# Interface edits in a minibinder against a putative gamma-glutamylcyclotransferase

The target was a putative gamma-glutamylcyclotransferase from Mesangiospermae.

Target sequence: MSGTVAMHSVFVYGSLMADDVVRLLLNRVPPTSPAILPDFHRFSIRGRVYPAILPAPADKVSGKVLFGITDDELYILDEFEDIEYERENVNVFLTDSSEKLETKAYIWANKDDPDLYGTWDFEEWKQVHMEGFLKMTTEFAQEMKFPESSET

Starting binder sequence: SRRKEILRQFIGKMLIKIGRHLEALEETEEAAKAGEITERQRRERVAYHIRKIRMYRRMALLFIEEYLQ

Predicted structure:
């Protein structure tokens, strides 16, 4: 049987920029390239430590593209982002090559959410929140491996 | 302590996620009443959201038990 599998790319801009988070979810770290998503803004969310993006003319979001994402891996990412985000196609610029790429991204579902504010900062998240976030991600990954089909 | 504060934040996150899926169950019932989805689609959506709620409930209980230690 052929080993060829349809592959996706995903632009990430929040906790998924941390290799340790991706490794917990996917059991590997896929190849990446740094990228800019134009005409979006990366918000903080009241009560959450992770960010949201929504369209914002003349603004931009720094992040990276994960390459070679399988359908099974995309399912895991969809489960992780859950119903707060919608997966959509966007166009990014790869900063290493200036190449334009159409890729998937998780965009905040509630376009008029009053809980969005300010600008989310990845370096602050790494310093303050990443250790705790990894604990939550570990529990999520365990739930994905051992679904509760027989639990009462 | 910092450990208890982190656990409290996780518990709160799990409760928020449960609430989002409860809202989605309400939307699913309204869509079915409006004839926008079939009974099969309704059952599949309901089962999905209940599964997510049960998962978050289990995670919340694990964090609560850890918090009480």
């Amino acid at each position: 049987m052929s080993g060829t599998v349809a592959m996706h790319s995903v632009f990430v801009y929040g906790s998924l920029m941390a290799d340790d988070v991706v490794r917990l979810l996917l059991n590997r770290v896929p190849p990446t390239s740094p990228a800019i998503l134009p005409d979006f803004h990366r918000f903080s969310i009241r009560g959450r430590v992770y960010p949201a993006i929504l369209p914002a003319p003349a603004d931009k979001v720094s992040g990276k593209v994960l390459f070679g994402i399988t359908d099974d891996e995309l399912y895991i990412l969809d489960e992780f982002e859950d119903i707060e985000y919608e997966r959509e196609n966007v166009n990014v610029f790869l900063t290493d090559s200036s190449e334009k790429l159409e890729t998937k991204a998780y965009i905040w579902a509630n376009k008029d959410d009053p809980d969005l504010y300010g600008t989310w900062d990845f370096e602050e998240w790494k310093q303050v929140h990443m250790e705790g976030f990894l604990k939550m991600t570990t529990e999520f990954a365990q739930e994905m491996k051992f679904p509760e089909s027989s639990e009462t | 302590s910092r450990r208890k504060e982190i656990l409290r934040q996780f518990i709160g996150k799990m409760l928020i996620k449960i609430g989002r899926h409860l809202e989605a169950l309400e939307e699913t019932e309204e869509a079915a009443k409006a004839g926008e989805i079939t009974e099969r689609q309704r059952r599949e959506r309901v089962a999905y959201h209940i599964r997510k709620i049960r998962m978050y409930r289990r995670m919340a209980l694990l964090f609560i038990e850890e918090y009480l230690q």

All structures and binding effects described here came from computation, not measurement.

## The acidic patch and the neighbouring helical face

In round 1, the predicted affinity of the R20N+K52M variant, set against the starting design, came out behind. Binder R20, on helix 1, had rested against target I83, close to the like charge of target R48. Binder K52, on helix 2, had formed salt bridges with target E79 and D82 and a hydrogen bond to the E79 backbone. The variant could not be placed reliably, and the two edits' effects could not be separated.

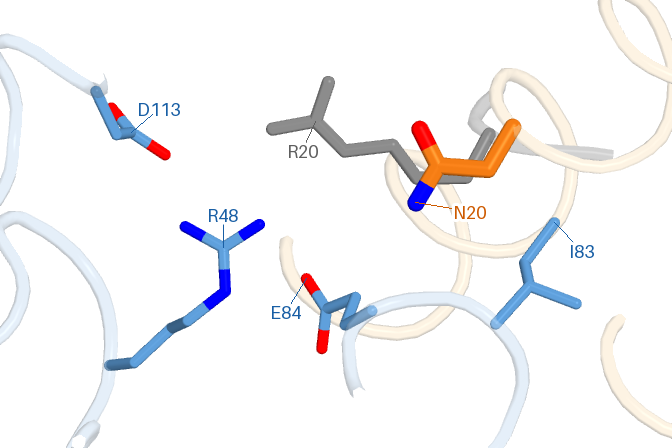
R20N near target R48, I83, E84 and D113, with the old side chain gray, the new one orange and target residues blue. Here and below, any dashes link polar atoms that lie close in one sampled model; the text counts only contacts that most of the models share.

In round 2, the R51K+M59F variant's modelled affinity probably sank below that of the current lead, still the starting design. On helix 2, R51 had paired with target E79, while M59 lay against target E139, F140 and E143. No dependable pose emerged. The shorter reach of lysine or the rigid bulk of phenylalanine could each have been responsible.

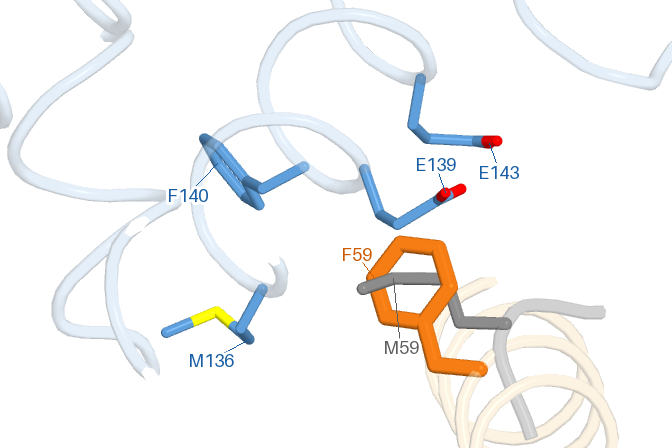
M59F with target M136, E139, F140 and E143.

Per the model, M55R in round 3 probably lowered affinity for the target. The helix 2 methionine had packed against target F140 and E143, whereas the arginine's placement was uncertain. Despite the acidic surroundings, a charged group may be a poor substitute for a nonpolar side chain covering an aromatic ring.

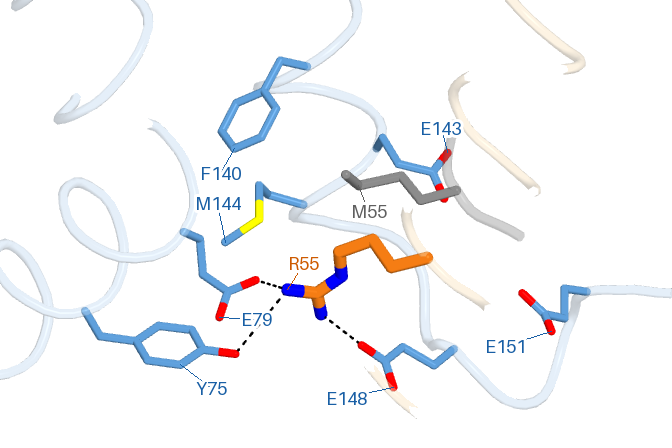
M55R among target residues including E79, F140, E143 and M144.

In round 4, R20Y kept predicted binding steady, and the current lead was retained. Tyrosine preserved the contact with target I83, added packing against target E84 and removed the positive charge near target R48. Relieving that possible repulsion was apparently not enough to give a net gain.

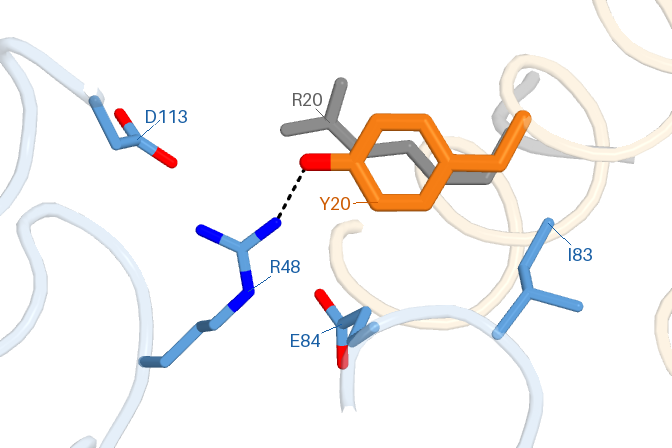
R20Y beside target R48, I83, E84 and D113.

As for Y56R in round 5, the binder ended up binding worse in the prediction. Y56, on helix 2, had both leaned on target D82 and hydrogen-bonded to it. Arginine could in principle pair with aspartate, but no convincing arrangement was found, suggesting that the ring's shape and hydroxyl suited this site better than a charge.

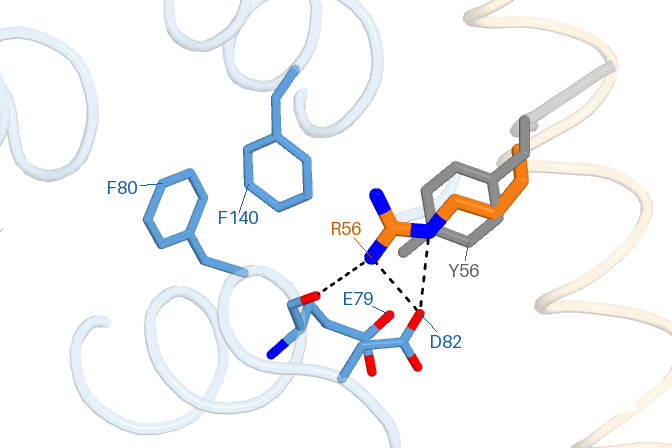
Y56R with target E79, F80, D82 and F140.

## Helix 1 and its flanking contacts

In round 6, the computed affinity of F10R+A24P came out behind that of the current lead. On helix 1, F10 had lain against target G132 and M136, while A24 had no stable contact. The variant's binding mode was unresolved. Arginine brought charge to a nonpolar contact and proline tends to disrupt helices, so either edit might have done the harm.

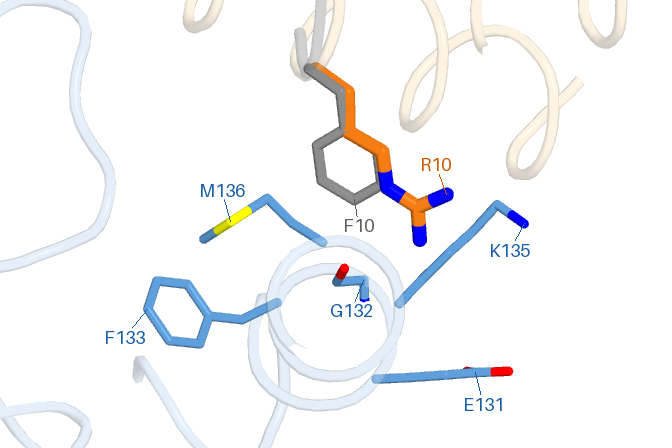
F10R laid onto the earlier design's pose, near target G132, F133, K135 and M136.

The A24F+R54H variant's predicted affinity probably fell below the current lead's in round 7. Binder A24 had no lasting contact to lose, but R54, on helix 2, had touched target E148. Without a trustworthy pose, it remained unclear whether the added bulk at position 24 or the shorter, mostly neutral histidine mattered more.

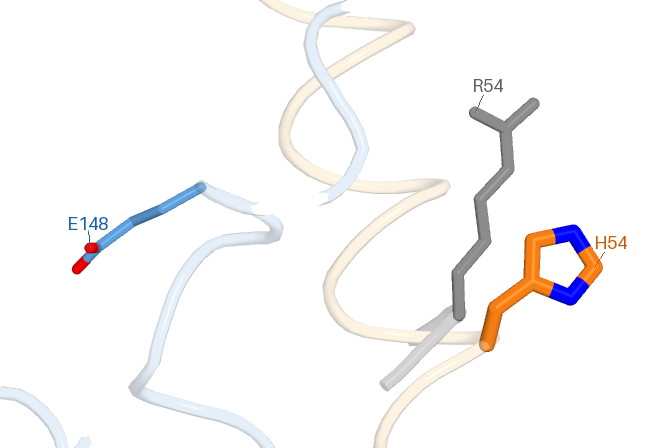
R54H beside target E148.

According to the model, H21R+Y48M in round 8 probably reduced affinity. Binder H21 had hydrogen-bonded to target D82 and packed against I83, whereas binder Y48, on helix 2, only grazed target E79 and D82. The new contacts could not be established. Histidine had more to lose, although the paired edits did not isolate its role.

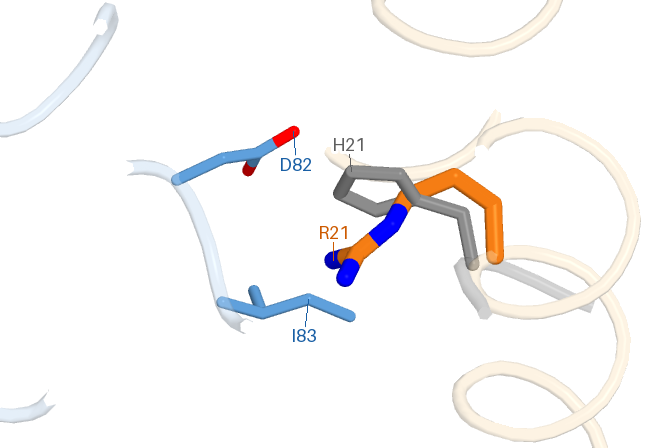
H21R overlaid on the earlier design's pose, with target D82 and I83.

In round 9, L7R lowered predicted binding. The helix 1 leucine had made only a glancing contact with target K135, and the variant had no well-defined pose. Since little packing was at stake, repulsion between the new arginine and that lysine was a plausible cause.

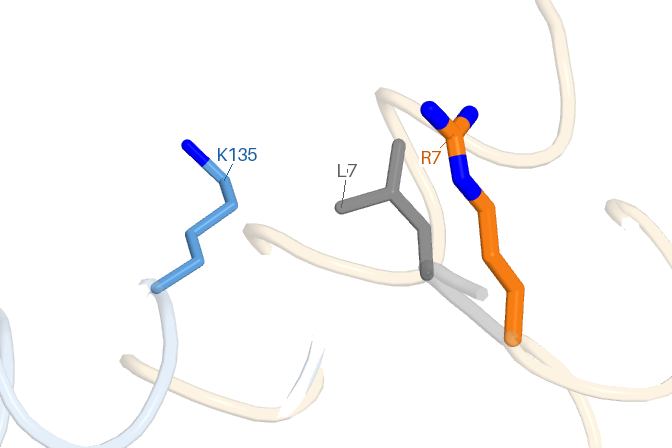
L7R next to target K135.

With R2H in round 10, the binder was expected to bind about as well as before, and the edit was not kept. R2, at the start of helix 1, had brushed target V128, while histidine made no persistent contact. A salt bridge appeared elsewhere, between binder R57 and target E151, without an evident net benefit.

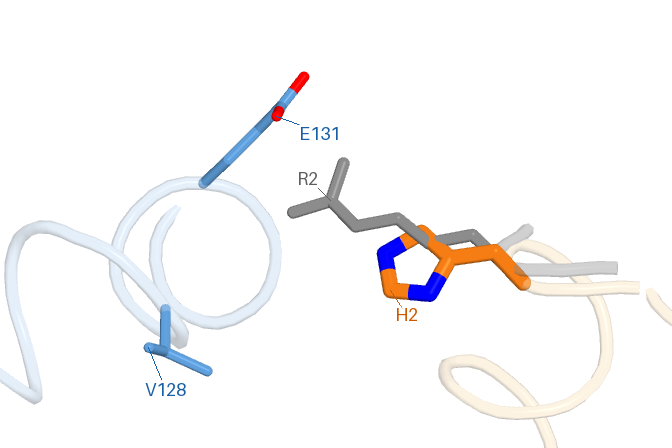
R2H with target V128 and E131.

## Contacts around target E79, D82 and M136

In round 11, the modelled affinity of K52M alone, set against the current lead, came out behind, with no reliable pose. Methionine approaches lysine in length but lacks the amine that had engaged target E79, its backbone and D82, which probably explained the decline. This edit could therefore have accounted for the round 1 result without any contribution from R20N.

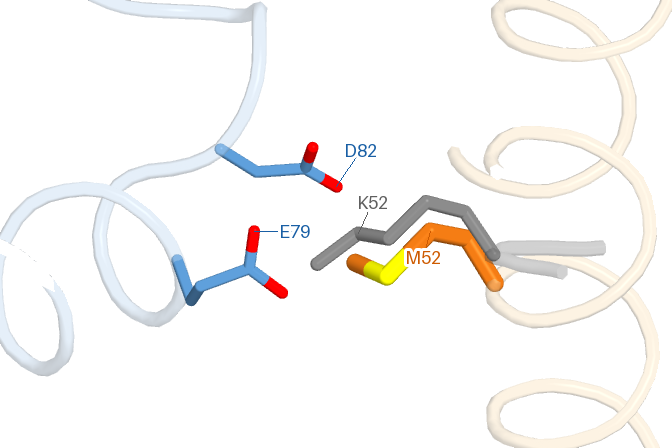
K52M beside target E79 and D82.

In round 12, the F10T variant's predicted affinity probably rose above that of the current lead. Threonine gave up the contact with target G132 but stayed against M136. Elsewhere, binder L7 packed against target K135, binder M14 met target M136, and binder R20 formed a salt bridge with target E84. The smaller side chain may have let helix 1 settle more closely along the target. F10T was carried forward as the current lead.

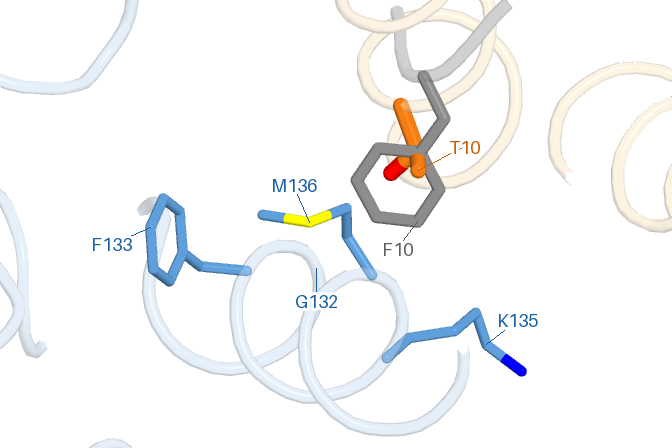
F10T with target G132, F133, K135 and M136.

Per the model, K52R in round 13 probably lowered affinity by a wide margin. The variant could not be positioned with confidence, although it retained the positive charge that had paired with target E79 and D82. Taken with K52M, this suggested that the site favored lysine's compact amine, and that arginine's broad guanidinium group could not reproduce its geometry.

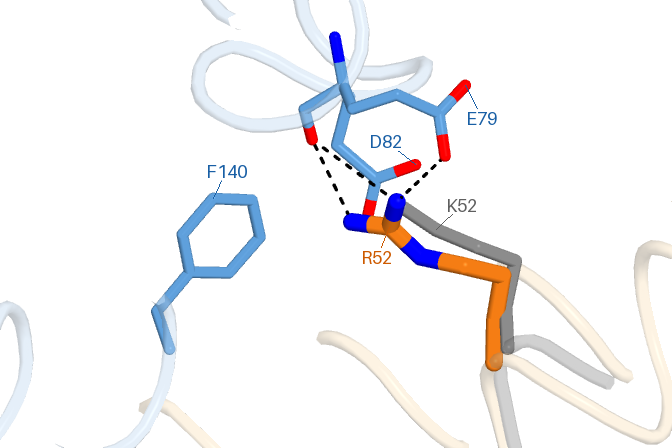
K52R near target E79, D82 and F140.

In round 14, H21K sharply reduced computed binding. Histidine had combined a hydrogen bond to target D82 with packing against I83, while lysine's contacts remained undetermined. As with the arginine-containing variant of round 8, a long, flexible cation may have been unable to fill both roles of the compact ring.

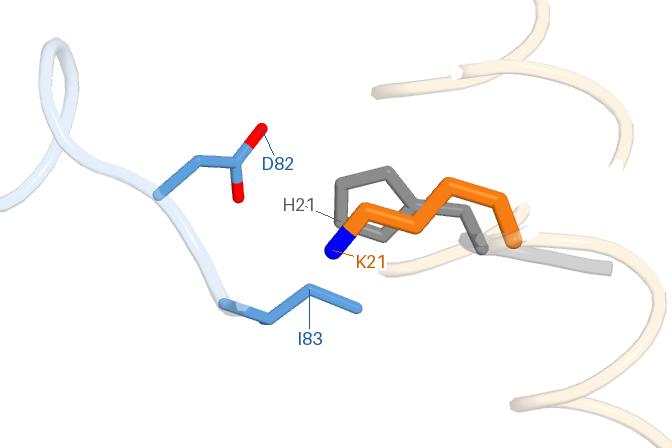
H21K laid onto the earlier design's pose, beside target D82 and I83.

As for R51H in round 15, the binder ended up binding far worse in the model and lacked a dependable pose. R51 had formed a salt bridge with target E79. Histidine is shorter and largely uncharged at neutral pH, so it probably could not maintain that pairing.

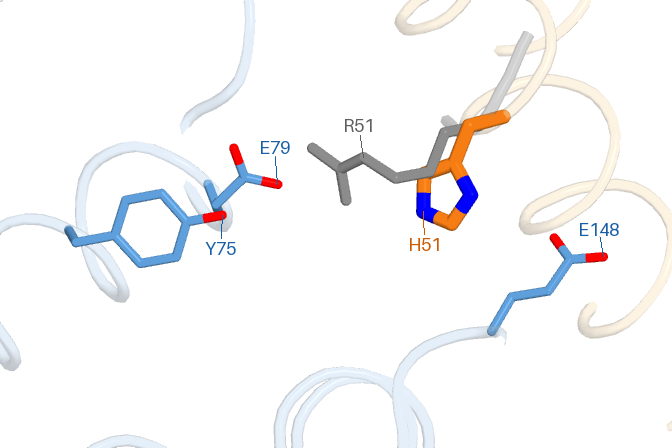
R51H overlaid on the earlier design's pose, with target Y75, E79 and E148.

## The target's loops and the far end of helix 2

In round 16, the predicted affinity of R20N+L62R, set against the current lead, came out far ahead. Binder N20 still packed against target I83, replaced the salt bridge to target E84 with a hydrogen bond, and placed no positive charge near target R48. On helix 2, L62 had scarcely reached target E139, whereas R62 lay against it and formed a salt bridge. Both changes plausibly improved the match of charges, but neither was tested alone, so the gain belonged to the pair. Both joined F10T in the current lead.

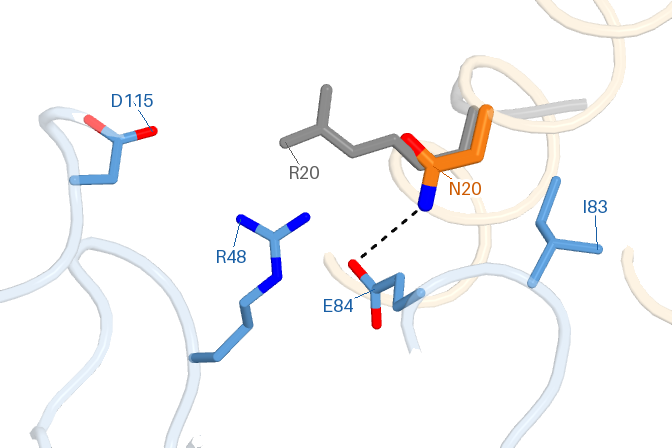
R20N with target R48, I83, E84 and D115.

In round 17, the R51K+R58V variant's computed affinity probably dropped below the current lead's. Binder position 51 lost its salt bridge to target E79, with lysine only skimming target Y75. Position 58, also on helix 2, traded its salt bridge to target E143 for packing against E148 and S149. A new hydrogen bond from binder Y48 to target E79 and a salt bridge from binder R62 to target E148 apparently did not compensate. As in round 2, the effect of R51K was not isolated.

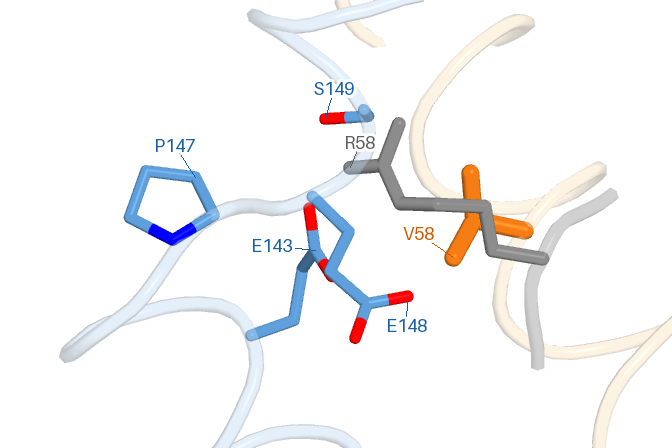
R58V near target E143, P147, E148 and S149.

According to the model, K13I in round 18 probably boosted affinity greatly. K13, on helix 1, had made no consistent contact, but isoleucine packed against R48 and Y50 in a target loop. Its neighbours engaged the same loop, with binder Q9 meeting target V49 and binder I16 meeting target G47 and R48. A branched nonpolar side chain likely suited the tyrosine ring and the arginine's hydrocarbon stem, where lysine may have been repelled. The edit was added to the current lead.

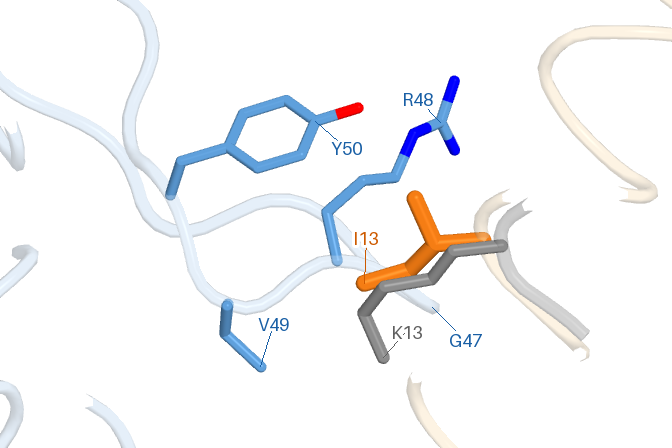
K13I with target G47, R48, V49 and Y50.

In round 19, R58Q left predicted binding about level and was not adopted. Glutamine replaced the salt bridge to target E143 with packing against the same residue. A charge at binder position 58 thus seemed dispensable, at least with R62 nearby.

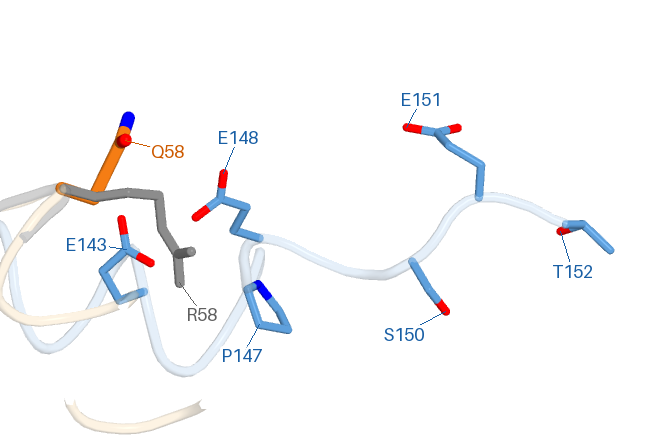
R58Q among target residues including E143, P147, E148 and E151.

## The interface as a whole

The best design overall carried F10T+K13I+R20N+L62R. It was predicted to bind far better than the starting design, and its interface was modelled with confidence.

Final binder sequence: SRRKEILRQTIGIMLIKIGNHLEALEETEEAAKAGEITERQRRERVAYHIRKIRMYRRMALRFIEEYLQ

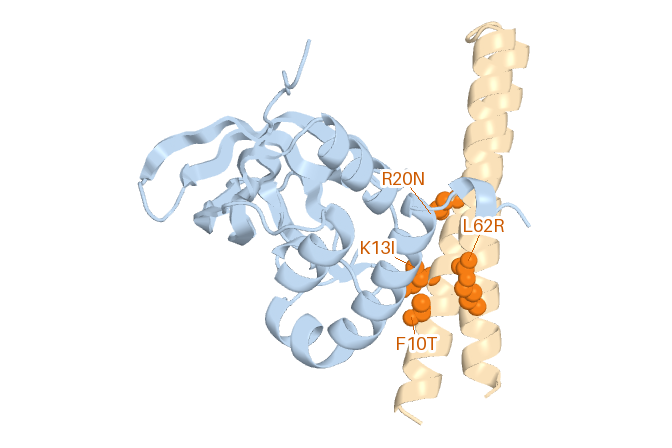
The final complex, with the target pale blue, the binder pale orange and side chains that differ from the start as orange spheres.

At the target's acidic patch, the predictions favored specific side chains over positive charge in general. Binder R51 and K52 paired with target E79, binder H21, K52 and Y56 converged on target D82, and binder K17, which was never varied, paired with target E84. A neutral hydrogen-bonding asparagine at binder position 20 was favored in combination with an arginine at 62, which reached target E139 and E143.

Elsewhere, the predictions favored well-fitted packing. Binder M55, M59 and F63 covered the helical face around target M136 and F140. A small threonine was preferred to phenylalanine at binder position 10, and a nonpolar isoleucine at 13 engaged the target loop bearing R48 and Y50. Binder positions 2 and 58 tolerated histidine and glutamine, respectively.

The predictions disfavored arginine at binder positions 7, 55 and 56, and methionine at 52. The largest predicted losses came from the seemingly conservative swaps K52R, H21K and R51H, which argued against treating lysine, arginine and histidine as interchangeable around target E79 and D82.